# A minibinder on a Sphingomonas ferredoxin subunit

The binder covered an arginine-rich patch of short strands and loops, bordered by methionine, proline and histidine. The target was the ferredoxin subunit of a nitrite reductase or ring-hydroxylating dioxygenase from Sphingomonas, possibly one domain of it. All structures and effects here came from a structural model and remain plausible but untested predictions.

Target: MASTFHRAAGADQVAEGGSLGVVVAGWPVLLARVEGRLHATIDRCTHAASELSTGRIRRGAVMCPLHGARFELASGRCLGGSYPSLMVFEVREDGAGGIEVAVPDEAPGPEHLPVRPRT

Starting binder, 74 residues: DELRRLLREVLEEIRRKFSERAVLAFLAYIRAWYGGNERYILNFLKEVLSIGVEKWMEDNAEELEADYREEYEQ

Predicted starting complex, target first:
Amino acid sequence: MASTFHRAAGADQVAEGGSLGVVVAGWPVLLARVEGRLHATIDRCTHAASELSTGRIRRGAVMCPLHGARFELASGRCLGGSYPSLMVFEVREDGAGGIEVAVPDEAPGPEHLPVRPRT
Amino acid sequence: DELRRLLREVLEEIRRKFSERAVLAFLAYIRAWYGGNERYILNFLKEVLSIGVEKWMEDNAEELEADYREEYEQ
């Protein structure tokens, strides 16, 4: 499937050890910076479709806070459980203070969108 | 309340089936990943009970050890 890079955020919006949820050409994307390296995954837990950007990042993994599913940022692989892997996107800094993410050219389907919890 | 009751239930099973050290590891894990967010902790405890406390502890032993060491051994 063909993907295209889009501007997702400013580089200063994703601090070391931090994360940011953004929408890139309709795709829900989690950006994270770990040990100087950027990662981009779908911002949708494969267990219950909750946004991952509300969870903590530790030791290269993000945890969905709703039920505790943990995913390795580099691969999308579920850790300590058997939930499906996250989609992982290519990410780069553009040298002008921006972060770009490559997402599929097709628009996301309903199965790619998170379910927002009521507050 | 329900949070305290479920936490007590899970911790008692961990102590009985594993050790007091494992109880400390579980608590360190909760502090590290959830902090004091009681709503999320309650949901997590329900999931652990649904999976089975013993199975969850076995499947997550590596992370539990890492959090224990981070909290207590620096």

Each variant was built on and compared with the reference, meaning the best design so far. All edits were in the binder.

## Helices 2 and 4 at the arginine patch

If you made R31->W, W33->M and A66->W together, predicted binding went sharply down. The model could not place this variant reliably. W33 had lain against the target's R56, R58, A61, M63 and R70, while R31 grazed target R56 and A66 rested on target R59. Losing the broad indole ring was a plausible cause, though either new tryptophan could have contributed.

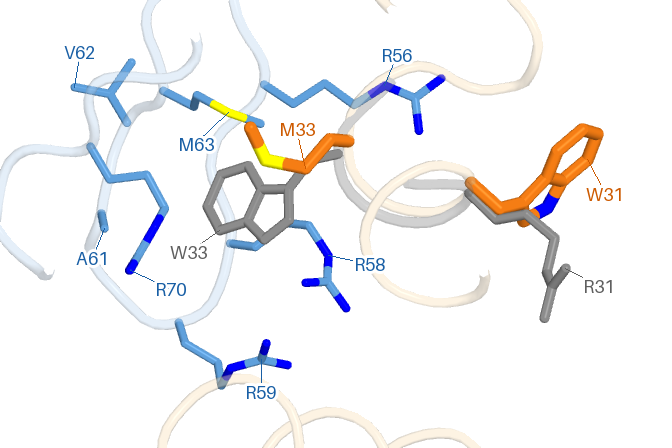
W33->M and R31->W laid onto the earlier pose near target R56, R58, M63 and R70, with old side chains gray, new ones orange and target residues blue. In every panel, a dashed line is a polar contact in that particular model; the discussion ignores those that don't recur across predictions.

Per the model, binding after L27->E and A66->L moved upward. Position 27 had no lasting target contact either way, and leucine on helix 4 leaned on target R59 as alanine had. It may have covered more of the arginine's hydrocarbon stem, while the glutamate may have suited the positive patch from afar. This variant became the reference.

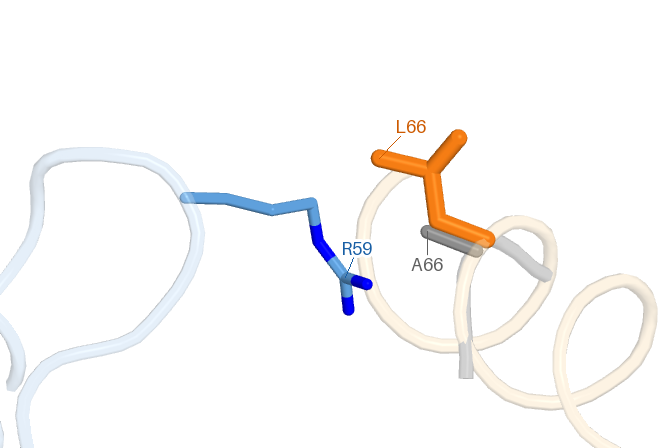
A66->L beside target R59.

The predicted consequence of Y29->R and Y34->F was greatly weakened binding. On helix 2, Y29 had hydrogen-bonded to target R70 and rested against it. Arginine still touched R70 but brought positive charge close to both it and target R59, suggesting repulsion. F34 kept contact with target M63 but lost target P65 and the hydrogen bond to the target's G68 backbone. The binder's E63 and D67 also lost their salt bridges to target R58.

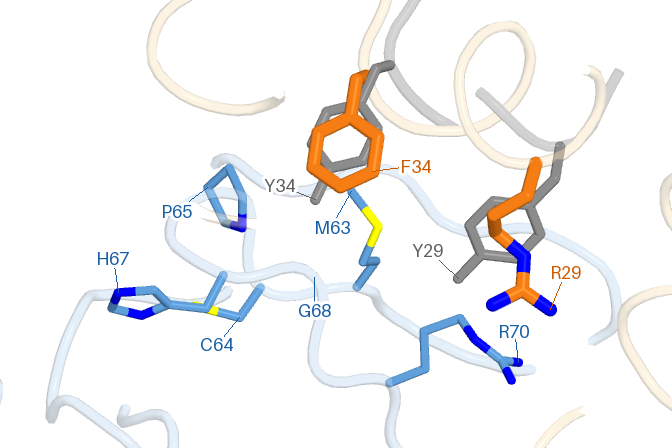
Y34->F and Y29->R near target M63, P65, G68 and R70.

The modelled outcome of Y29->R with E63->K was a large loss of binding, and no dependable pose emerged. E63 on helix 4 had formed salt bridges with the target's R58, R59 and R70. Replacing it and Y29 with cations probably turned attraction into repulsion.

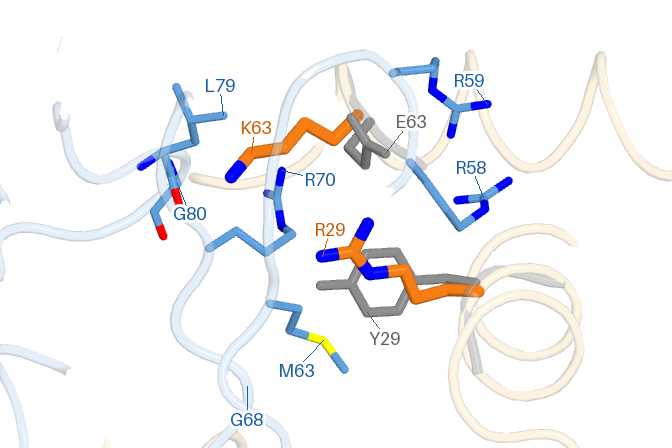
E63->K and Y29->R laid onto the earlier pose near target R58, R59 and R70.

Given A32->Q and Y34->P, the variant was expected to fall far short of the reference in binding. Its placement was uncertain. A32 had bonded to target R56 through its backbone, and Y34 had touched the target's M63, P65 and G68. Proline lacks an amide hydrogen and may have distorted helix 2, although the glutamine was not tested separately.

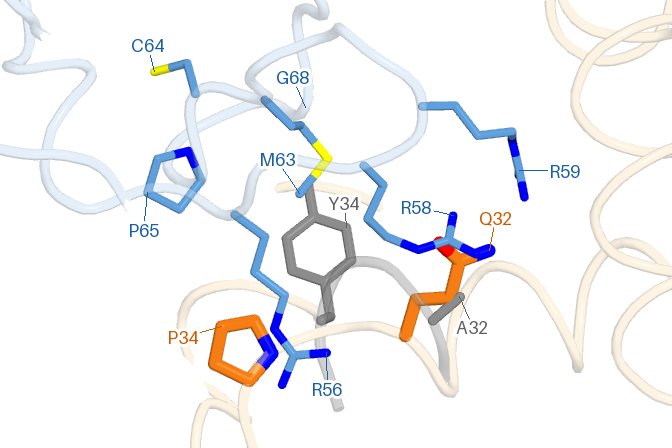
Y34->P and A32->Q laid onto the earlier pose near target R56, M63, P65 and G68.

## Helix 3 and the outlying positions

For E47->K and D67->E, the model computed much weaker binding, without settling on a pose. E47 on helix 3 had rested on target H67 and hydrogen-bonded to target Y83, while D67 on helix 4 had paired with the target's R58 and R59. Lysine cannot accept a hydrogen bond, making the charge reversal a likely culprit, but the longer acid at 67 might also have fitted poorly.

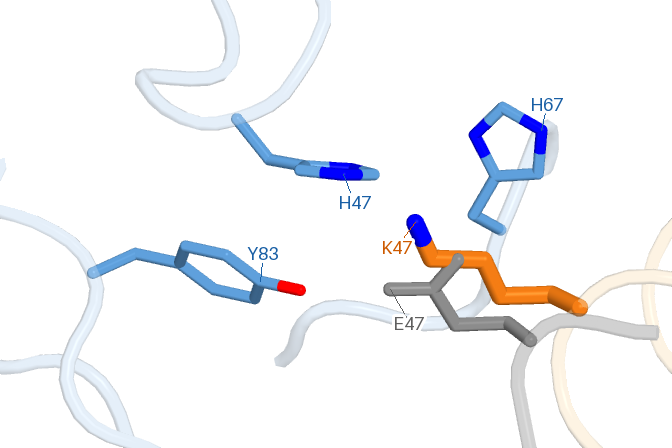
E47->K near target H47, H67 and Y83.

If you made E12->D, L49->R and E71->R, predicted binding went up. These positions, on helices 1, 3 and 4, had no steady hold on the target before or after, so contacts did not explain the gain. All three edits were carried forward.

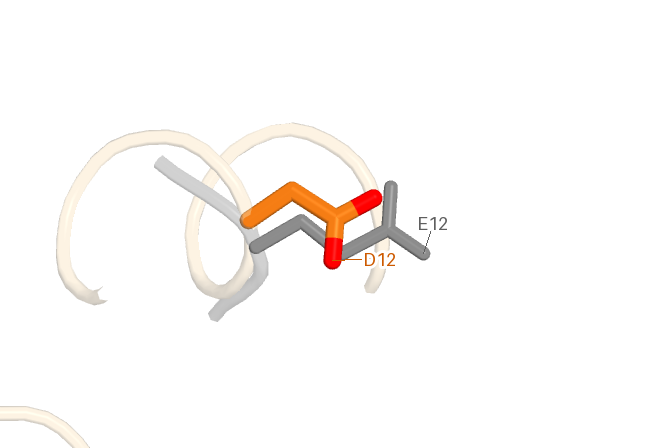
E12->D, with no target residue close enough to draw.

## Around the target's R70, R59 and H67

Per the model, binding after Y29->H alone moved steeply downward. Tyrosine had both hydrogen-bonded to target R70 and lain against it, whereas histidine hardly reached it. The longer ring and its hydroxyl were apparently needed to span that gap.

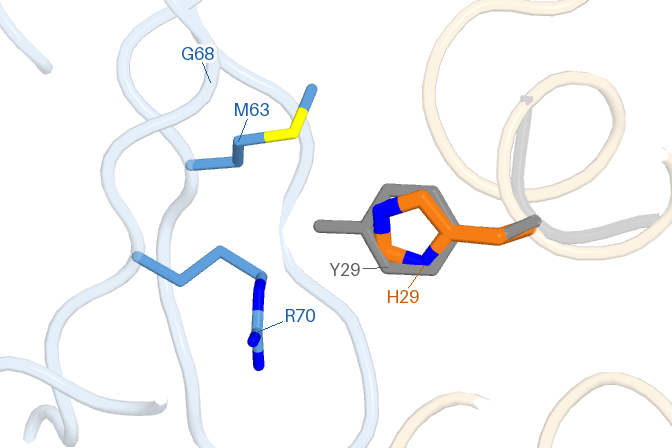
Y29->H near target M63, G68 and R70.

The predicted consequence of R31->Y, L66->D and D67->E was severely weakened binding. Y31 only brushed target R56, like the arginine before it, and E67 kept both salt bridges. D66 still touched target R59 but lacked the backbone hydrogen bond that the binder's L66 had made to it in the reference, and binder E63 lost its pairing with target R58. Extra acid near the arginines was evidently no guarantee of improvement, though no one edit could be blamed.

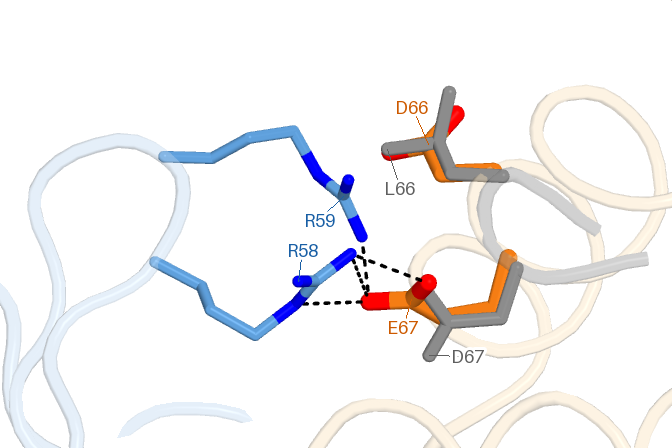
D67->E and L66->D beside target R58 and R59.

The modelled outcome of Y40->M and E47->M, both on helix 3, was a heavy loss of binding. M40 stayed on target P65. M47 touched the target's H47 and H67 but gave up the hydrogen bond to target Y83, and binder Y34 lost its contacts with the target's P65 and G68. Nonpolar contact seemed a poor substitute for the glutamate's bond, though losing the ring at 40 may also have mattered.

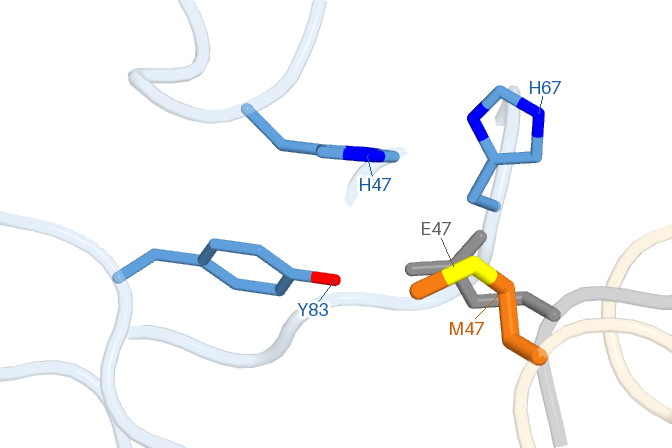
E47->M near target H47, H67 and Y83.

## Helix 2 along the target's M63 and R58

Given Y34->I alone, the variant was expected to bind better than the reference. Isoleucine kept only the contact with target M63, dropping target P65 and the hydrogen bond to target G68. Around it, Y29 gained target M63, A32 gained target R58, and the R31 backbone bonded to target R56. Meanwhile W33 left target R56 and binder E63 lost its bridge to target R58. The smaller hydrophobic side chain may have let helix 2 settle more comfortably. This became the new reference.

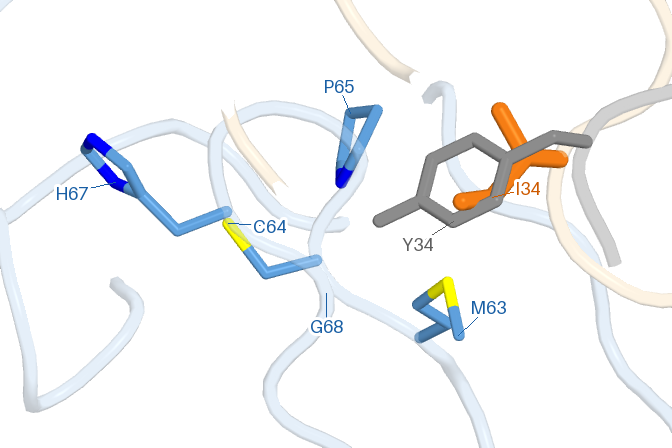
Y34->I near target M63, P65 and G68.

For Y29->D alone, the model computed far weaker binding. Aspartate formed a salt bridge with target R70 but lost the ring's packing on that residue and on target M63. The binder's N60 also lost its hydrogen bond to target R70, and N43 its bond to the target's L66 backbone. As with histidine and arginine, the result suggested that position 29 needed tyrosine's shape and hydroxyl, which complementary charge could not replace.

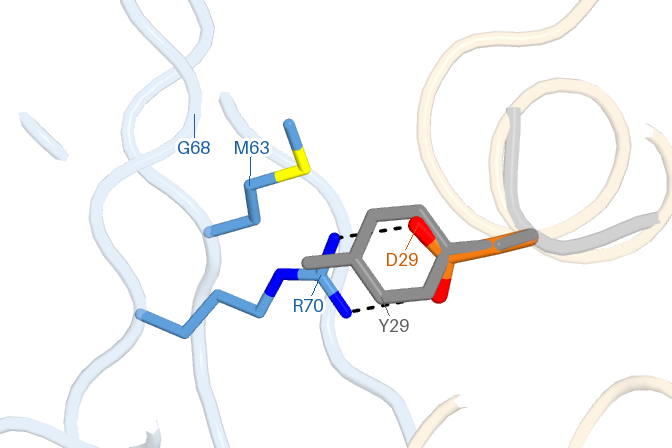
Y29->D near target M63, G68 and R70.

If you made R31->I, A32->E and Y40->W, predicted binding went down. Both backbone hydrogen bonds to target R56 survived, W40 still sat on target P65, and E32 even added a salt bridge to target R58. The contacts offered no explanation for the decline.

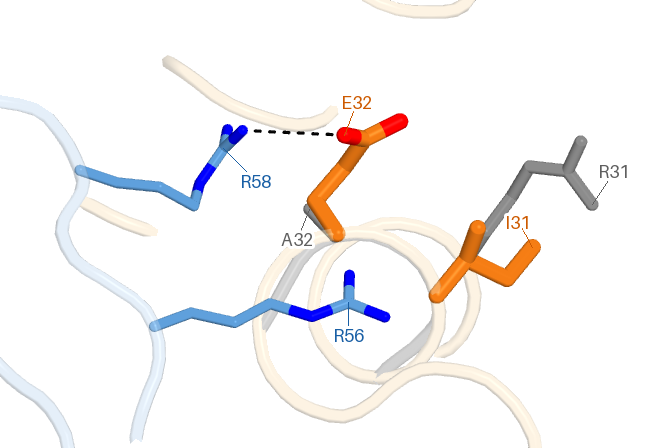
A32->E and R31->I beside target R56 and R58.

## Helices 3 and 4 at the target's loops

Per the model, binding after Y40->F, N60->G and E70->M moved far downward. No trustworthy pose remained. Y40 had rested on target P65, N60 had hydrogen-bonded to target R70 and the target's G80 backbone, and binder E70 had paired with the target's R58 and R59. Glycine and methionine could not supply those side-chain bonds, and glycine may also have loosened helix 4.

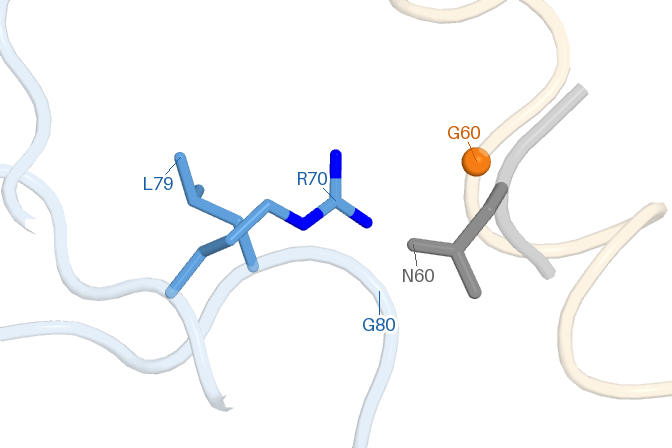
N60->G near target R70, L79 and G80.

The predicted consequence of Y40->F and N60->H was much weaker binding. F40 kept its place on target P65, while H60 touched target G80 but made neither of asparagine's hydrogen bonds. The binder's Y29, I34 and N43 each lost a contact too. The amide at 60, able to donate and accept at once, looked the likelier loss, although both variants lacking it also carried F40.

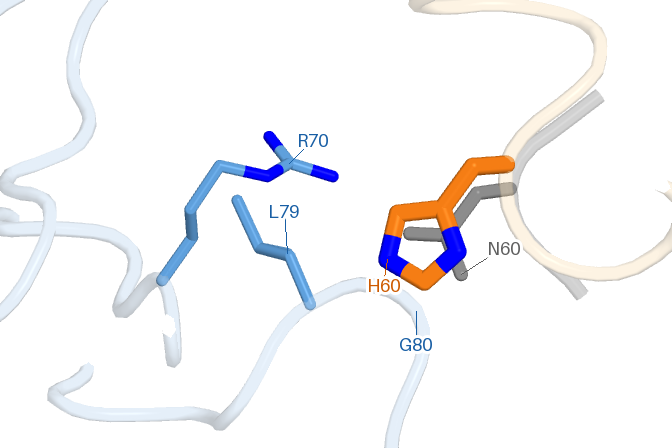
N60->H near target R70, L79 and G80.

The modelled outcome of Y40->V, N43->V and E63->H was a large drop in binding, with the binder's position left in doubt. The edits removed the ring on target P65, the amide bonded to the target's L66 backbone, and the acid bridging the target's R59 and R70. Any of these losses could have contributed.

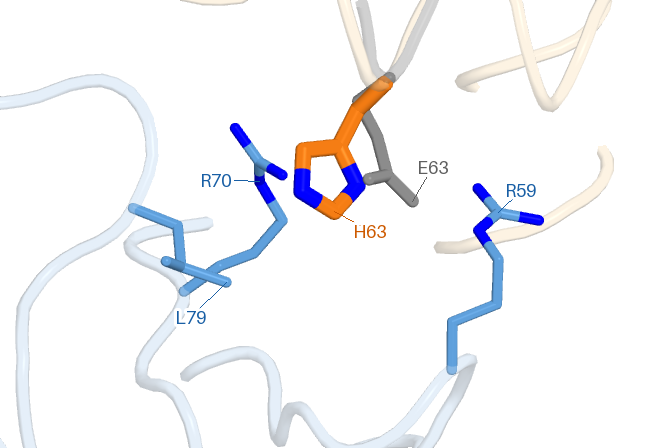
E63->H near target R59, R70 and L79.

## What this target wants

The best design was the Y34->I variant, which also carried E12->D, L27->E, L49->R, A66->L and E71->R. It ranked far above the start in predicted binding, and its interface was modelled with confidence.

Final binder: DELRRLLREVLDEIRRKFSERAVLAFEAYIRAWIGGNERYILNFLKEVRSIGVEKWMEDNAEELELDYRERYEQ

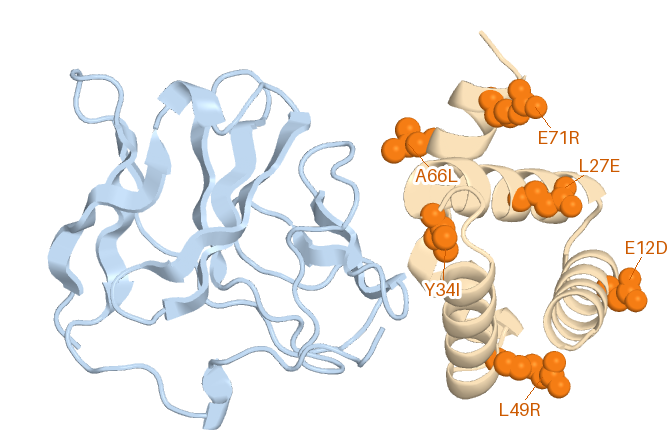
The final complex, with the target pale blue, the binder pale orange and side chains that differ from the start as orange spheres.

The predictions favored aromatic and hydrophobic packing on helix 2, with Y29 against the target's M63 and R70, W33 across its R58, A61, M63 and R70, and a compact isoleucine at 34 on its M63. The backbone of binder residues 31 and 32 held target R56. Single edits supported Y29 and I34 directly, while the other preferences rested on contacts and combined edits.

On helix 4, the model favored acids at 63, 67 and 70 facing the target's arginines, leucine at 66 on target R59, and asparagine at 60 linking the target's R70 and G80. On helix 3, it favored Y40 on target P65, N43 bonded to the target's L66 backbone, and E47 bonded to the target's H47 and Y83.

The predictions argued against cations at binder positions 29, 47 and 63, proline at 34, and stripping away the polar groups that anchored helices 3 and 4. They also warned against giving up ring packing for a salt bridge, since charge appeared to help only where the shape fitted too.